# Minibinder design against a rhodanese-like protein

The target is a rhodanese-like domain-containing protein from Candidatus Onthousia, or possibly one domain of it.

Target sequence: MEIDYEEIKYLNNPNIIDIREHYLYERGHLKGSINIPLRVLRTMPDKYLSFDKIYYLICETGFNSKRLSTILNNKGYHTYSIKSGYEK

Starting binder: NPYIANAEQNIAKLKPKTRKKFEKELKKILKTYKSSRGLNIALAPLQLKAIRAVIKEKREAKQ

Structure prediction before any mutation:
Amino acid sequence: MEIDYEEIKYLNNPNIIDIREHYLYERGHLKGSINIPLRVLRTMPDKYLSFDKIYYLICETGFNSKRLSTILNNKGYHTYSIKSGYEK
Amino acid sequence: NPYIANAEQNIAKLKPKTRKKFEKELKKILKTYKSSRGLNIALAPLQLKAIRAVIKEKREAKQ
Repeated sequence: MEIDYEEIKYLNNPNIIDIREHYLYERGHLKGSINIPLRVLRTMPDKYLSFDKIYYLICETGFNSKRLSTILNNKGYHTYSIKSGYEK
Repeated sequence: NPYIANAEQNIAKLKPKTRKKFEKELKKILKTYKSSRGLNIALAPLQLKAIRAVIKEKREAKQ
């Protein structure tokens, strides 16, 4: 499931997870996002995610967030991938 | 429920005919789903469809 960058603006306080490495997050990130790198979120989703919340995953280009979103949704989480990532 | 409030805010931006369609769908979801997990799951695609409809209507108004 994917969502456009423009569409995010219509969400109230969305749960946005930036899955890039910490140094990239520090250089600049979407306002309101939290950083949980791809490897961490993939291996320990139950530590960070709730089954009753909706999460919006962003990476640099959209490739990794789309793959991780598919994996997490197959496990019963409810996630969207932000198209084109932070770099867009 | 913040997902209900967000869906209602976007639905309210739609033209009356389109808004009534989304309001009817929202009422169905609220009546059908008792748990917050089931409700939030059902609301997410409706909210996204409403957002896309809002963007479409804004683009058409500019033409």

All structures and rankings here were computed, not measured in experiments.

## 1. N6→H/A44→L/Q47→A

Binder N6 hydrogen-bonded to the backbone of target Y10 and N12, A44 rested against target I54 and Y80, and Q47 met target L11. With all three swapped, the variant ranked far lower. It could not be placed reliably on the target. Crowding by histidine or leucine was possible, but no swap could be singled out.

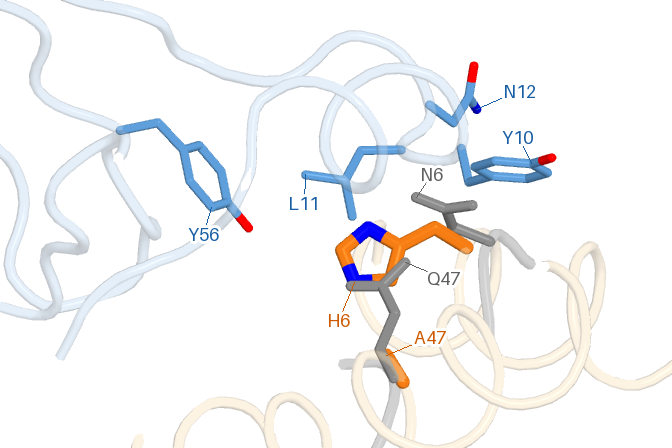
N6→H and Q47→A near target Y10, L11, N12 and Y56, with old side chains gray, new ones orange and target residues blue. Throughout, dashed lines are the polar contacts of just the one model drawn; the discussion ignores those that don't recur across predictions.

## 2. N6→L

This swap altered only the binder asparagine that bonded to the target backbone and touched L11 and N12. Predicted binding was much weaker. Leucine kept only the L11 contact, while binder Q9 lost target N12 and binder I51 lost L11. Similar in size but nonpolar, leucine probably could not replace the amide's anchoring hydrogen bonds.

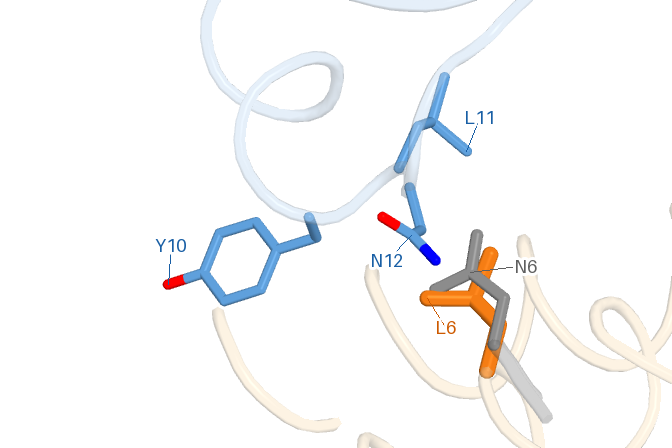
N6→L beside target Y10, L11 and N12.

## 3. N6→T/N10→K/R37→Q

Like N6, binder N10 bonded to the backbone of target Y10, while R37 lay against target F51 and bonded to the G76 backbone. The modelled interface deteriorated. Threonine only grazed target Y10 and N12, lysine leaned on Y10, and glutamine met D52. Hydrogen bonds from binder Y3, Q9 and N40 also disappeared, suggesting that the swaps together loosened a polar network.

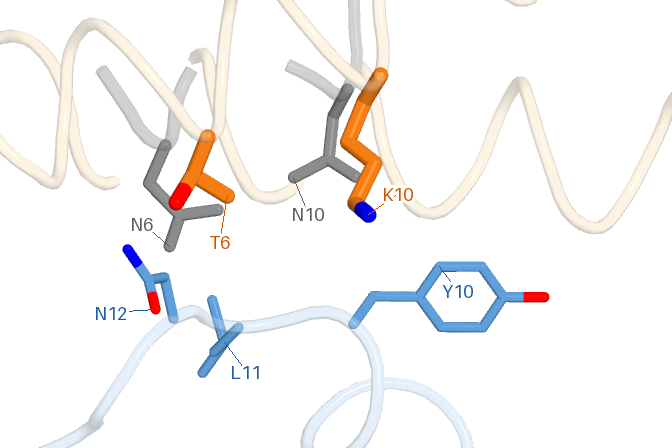
N6→T and N10→K with target Y10, L11 and N12.

## 4. I51→K

Binder I51, in helix 3, nestled among target E7, Y10 and L11. The lysine variant ranked far worse, and no dependable binding arrangement emerged. Despite the nearby glutamate, this largely hydrophobic site probably could not accommodate a long, charged side chain.

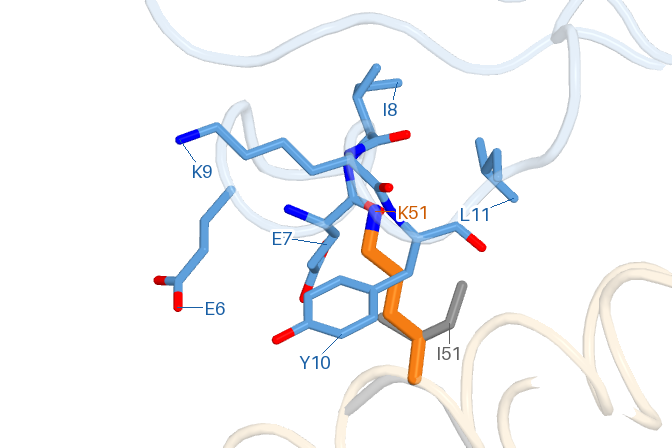
I51→K, laid onto the earlier design's pose, with target E6 through L11.

## 5. N10→Q

Binder N10, bonded to the backbone of target Y10, was lengthened by one methylene group. The design ranked lower. Glutamine kept the bond and added packing against Y10, but binder N6 lost its Y10 bond and L11 contact. The longer side chain may have nudged this neighbour out of position.

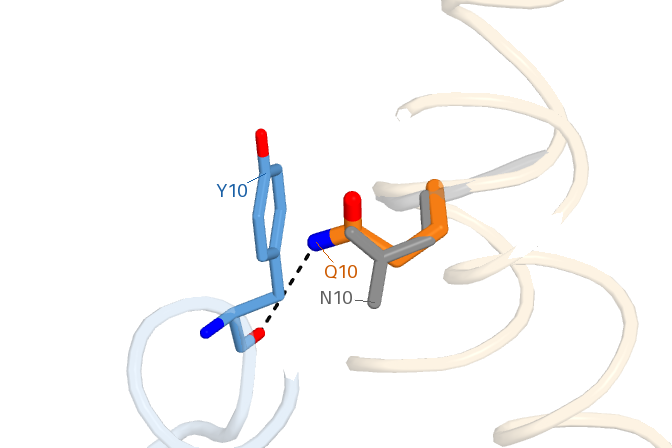
N10→Q next to target Y10.

## 6. S36→K

Binder S36, in helix 3, only brushed target D52. With lysine there, the modelled interface improved, and this variant became the current lead. K36 lay against D52, while binder N10 and L48 gained packing with target Y10 and E7, respectively. No salt bridge appeared, so added reach was a likelier explanation than charge.

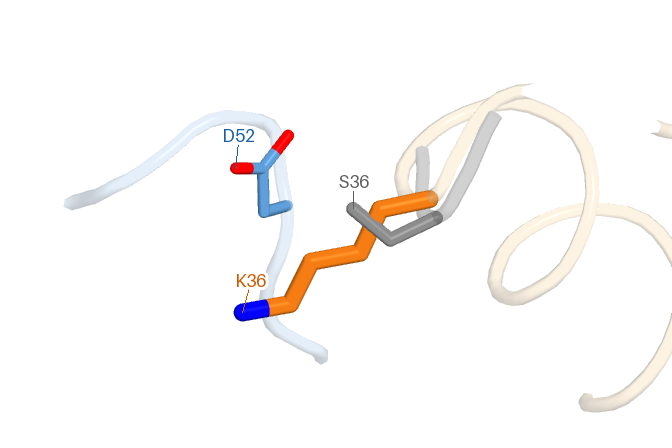
S36→K beside target D52.

## 7. R37→Q

Binder R37 touched target F51 and hydrogen-bonded to the G76 backbone. Glutamine ranked about level with the current lead and was not kept. It lost the bond but touched both F51 and D52, while binder A44 lost target H78. The new packing may have offset these losses.

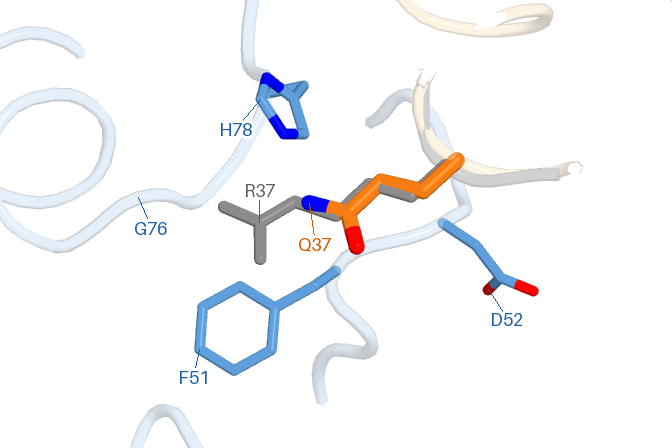
R37→Q among target F51, D52, G76 and H78.

## 8. I41→H

Binder I41 rested on H78, in a target strand. Predicted binding was essentially unchanged, so the current lead stayed. Histidine preserved that contact and bonded to the backbone of target F51, but binder N10 lost its packing with target Y10. Gain and loss may have cancelled.

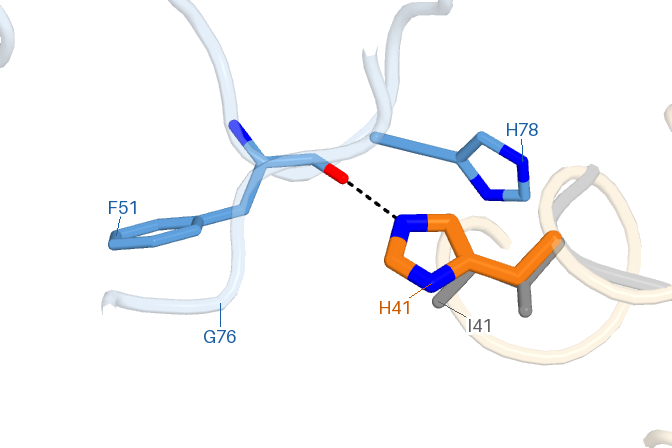
I41→H with target F51, G76 and H78.

## 9. Y3→F/R37→E/R52→E

Binder Y3 touched target I54 and bonded to its backbone, and R37 met target F51 and G76. Binder R52 formed a salt bridge with target E7 and bonded to the E2 backbone. The variant ranked much lower and had no trustworthy placement. Losing the tyrosine hydroxyl and reversing charges near acidic target residues could each have contributed.

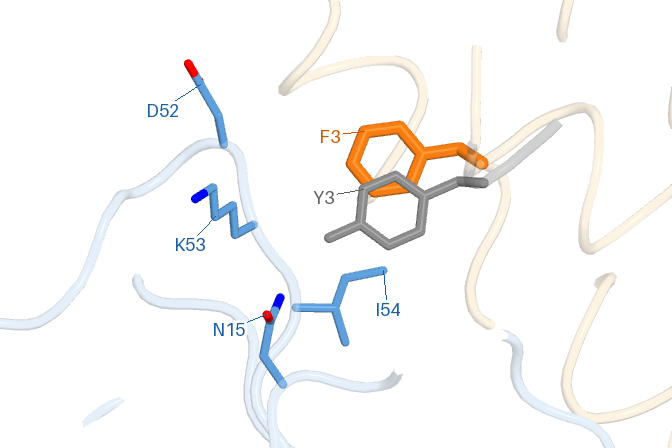
Y3→F, laid onto the earlier design's pose, with target N15, D52, K53 and I54.

## 10. N6→A/K13→A/I55→T

Binder N6 held the target's Y10–N12 backbone, K13 skimmed target Y10, and I55 covered target E6, E7 and Y10. The modelled interface deteriorated sharply. The binder shifted, bringing its P2 against target D52–I54 and breaking hydrogen bonds from its Y3, Q9 and N10. The alanines made little or no contact, though threonine touched target Y10 and bonded to the E7 backbone. Losing N6 plausibly contributed, given variant 2.

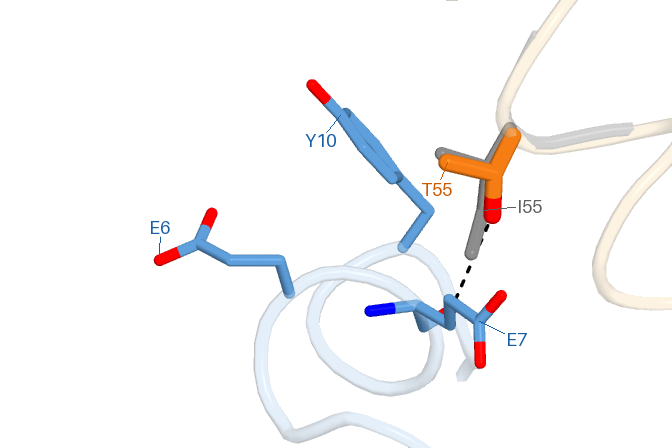
I55→T with target E6, E7 and Y10, the old binder laid onto the new pose.

## 11. Y3→H

Here the binder tyrosine that touched and bonded to target I54 was swapped alone. The result ranked worse. Histidine made no lasting contact with the target, and binder A44 also lost I54. The smaller ring probably lacked the reach of tyrosine and its hydroxyl.

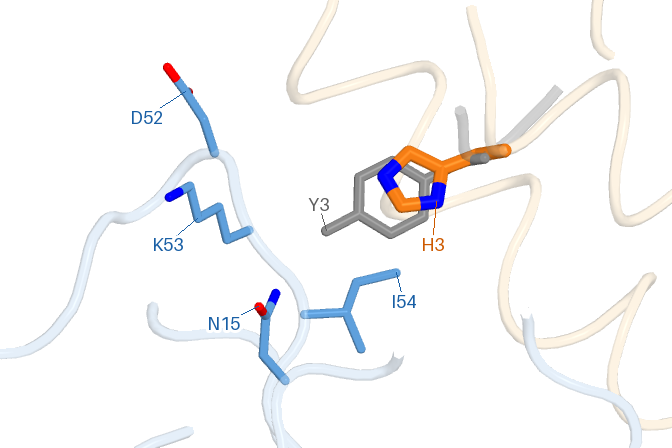
Y3→H near target N15, D52, K53 and I54.

## 12. E8→R/Q9→K/K62→S

Binder Q9 hydrogen-bonded to target N12, whereas E8 and K62 had no persistent target partners. Predicted binding was weaker. None of the new residues engaged the target. The N12 bond was gone, but that alone need not explain the decline, and the contacts offered no other clue.

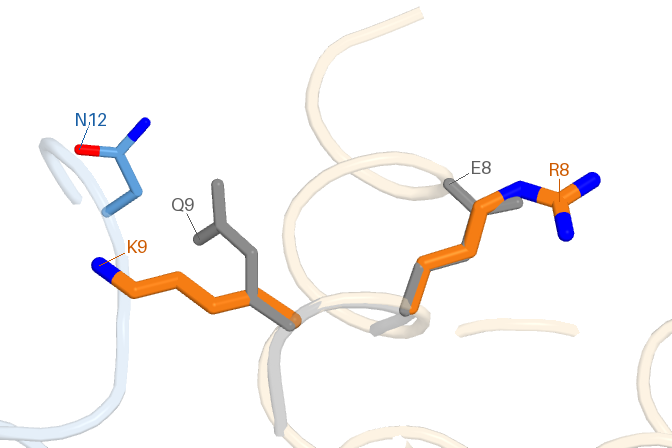
Q9→K and E8→R with target N12.

## 13. P2→K/I41→H/Q47→N

Binder P2 made no regular target contact, I41 lay on target H78, and Q47 on target L11. This variant ranked higher and became the current lead, retaining K36. Binder K2 bonded to the backbone of target N13, and H41 to that of F51 while still touching H78. N47 hardly reached L11, and binder A44 lost target Y80. Since I41→H alone had been neutral, the gain probably involved another swap or the combination.

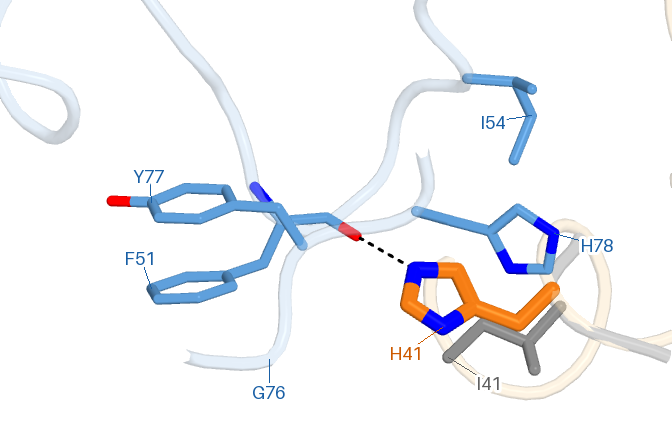
I41→H among target F51, I54, G76, Y77 and H78.

## 14. N6→V/N10→M/I55→R

Binder N6 and N10 bonded to the target backbone, and I55 contacted target E6, E7 and Y10. The ranking fell steeply. Valine and methionine kept some packing but no hydrogen bonds. Arginine formed a salt bridge with E7, yet binder V54 and K58 lost hold of target Y10. The salt bridge apparently could not offset these losses.

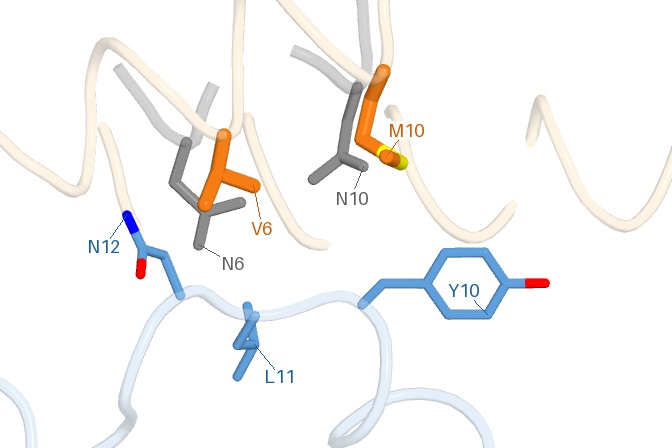
N6→V and N10→M beside target Y10, L11 and N12.

## 15. K36→E

Binder K36 lay against target D52, and this swap reversed its charge. The ranking hardly moved, and lysine was retained. Glutamate still touched D52 despite their like charges, and binder A44 regained target Y80. This suggested that side-chain length mattered more here than charge.

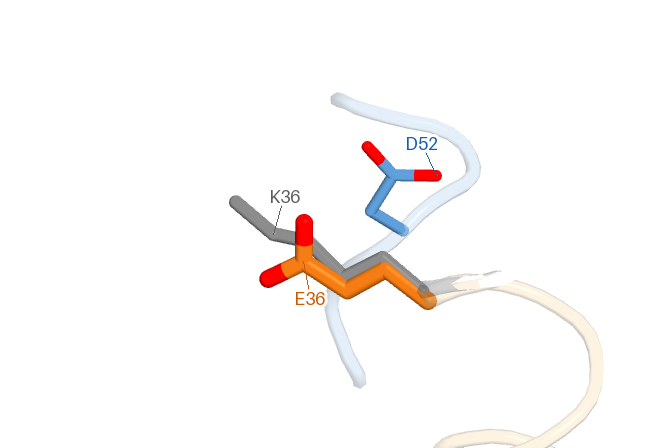
K36→E next to target D52.

## 16. Q9→H

Binder Q9, hydrogen-bonded to target N12, was swapped by itself. The variant ranked about the same and was not carried forward. Histidine formed no stable target contact, so the bond seemed dispensable and was unlikely to account alone for variant 12's decline.

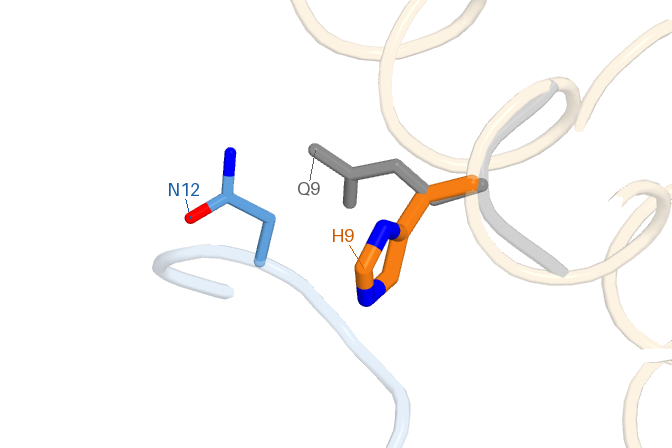
Q9→H near target N12.

## 17. H41→D/P45→R/I51→L

Binder H41 engaged target F51 and H78, P45 lightly touched target H78 and Y80, and I51 sat against target E7 and Y10. Predicted binding was far weaker, and the complex could not be modelled with confidence. New charges near H78 or altered branching at position 51 might have been responsible, but their effects were inseparable.

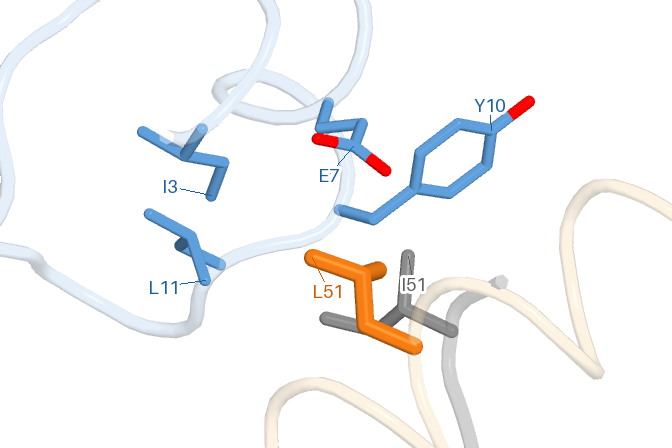
I51→L with target I3, E7, Y10 and L11.

## What the predictions favor

Variant 13, carrying P2→K/S36→K/I41→H/Q47→N, was the best overall. It ranked far higher than the start, and its interface was confidently predicted.

Final binder: NKYIANAEQNIAKLKPKTRKKFEKELKKILKTYKSKRGLNHALAPLNLKAIRAVIKEKREAKQ

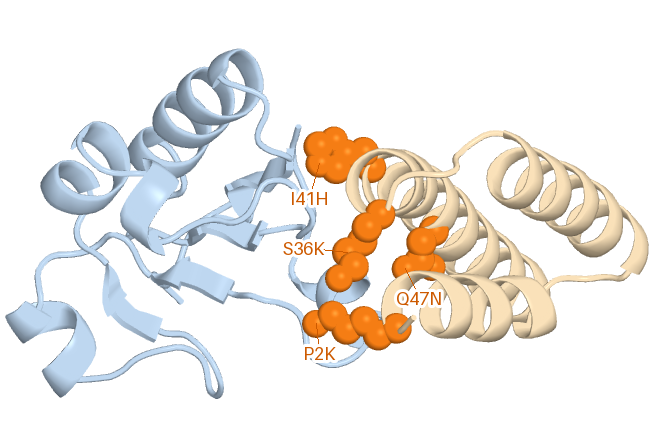
The final complex, with the target pale blue, the binder pale orange and side chains that differ from the start as orange spheres.

In binder helix 1, the predictions favored side chains that reached the target backbone precisely: tyrosine at 3 for I54, and asparagines at 6 and 10 for the Y10–N12 stretch. Every variant that altered one of these ranked lower.

In helix 3, the best design kept hydrophobic A44, L48, I51, V54 and I55 against the target surface around I54, Y80, E7 and Y10. Binder R52 and R59 paired with target E7 and E6. Of these binder positions, only 51 was tested alone, and isoleucine was strongly preferred to lysine.

Binder position 36 favored a side chain longer than serine, of either charge, while 9, 37 and 41 tolerated polar alternatives. Overall, the predictions argued against a nonpolar residue at 6, a shorter ring at 3, a longer side chain at 10 and a positive charge at 51.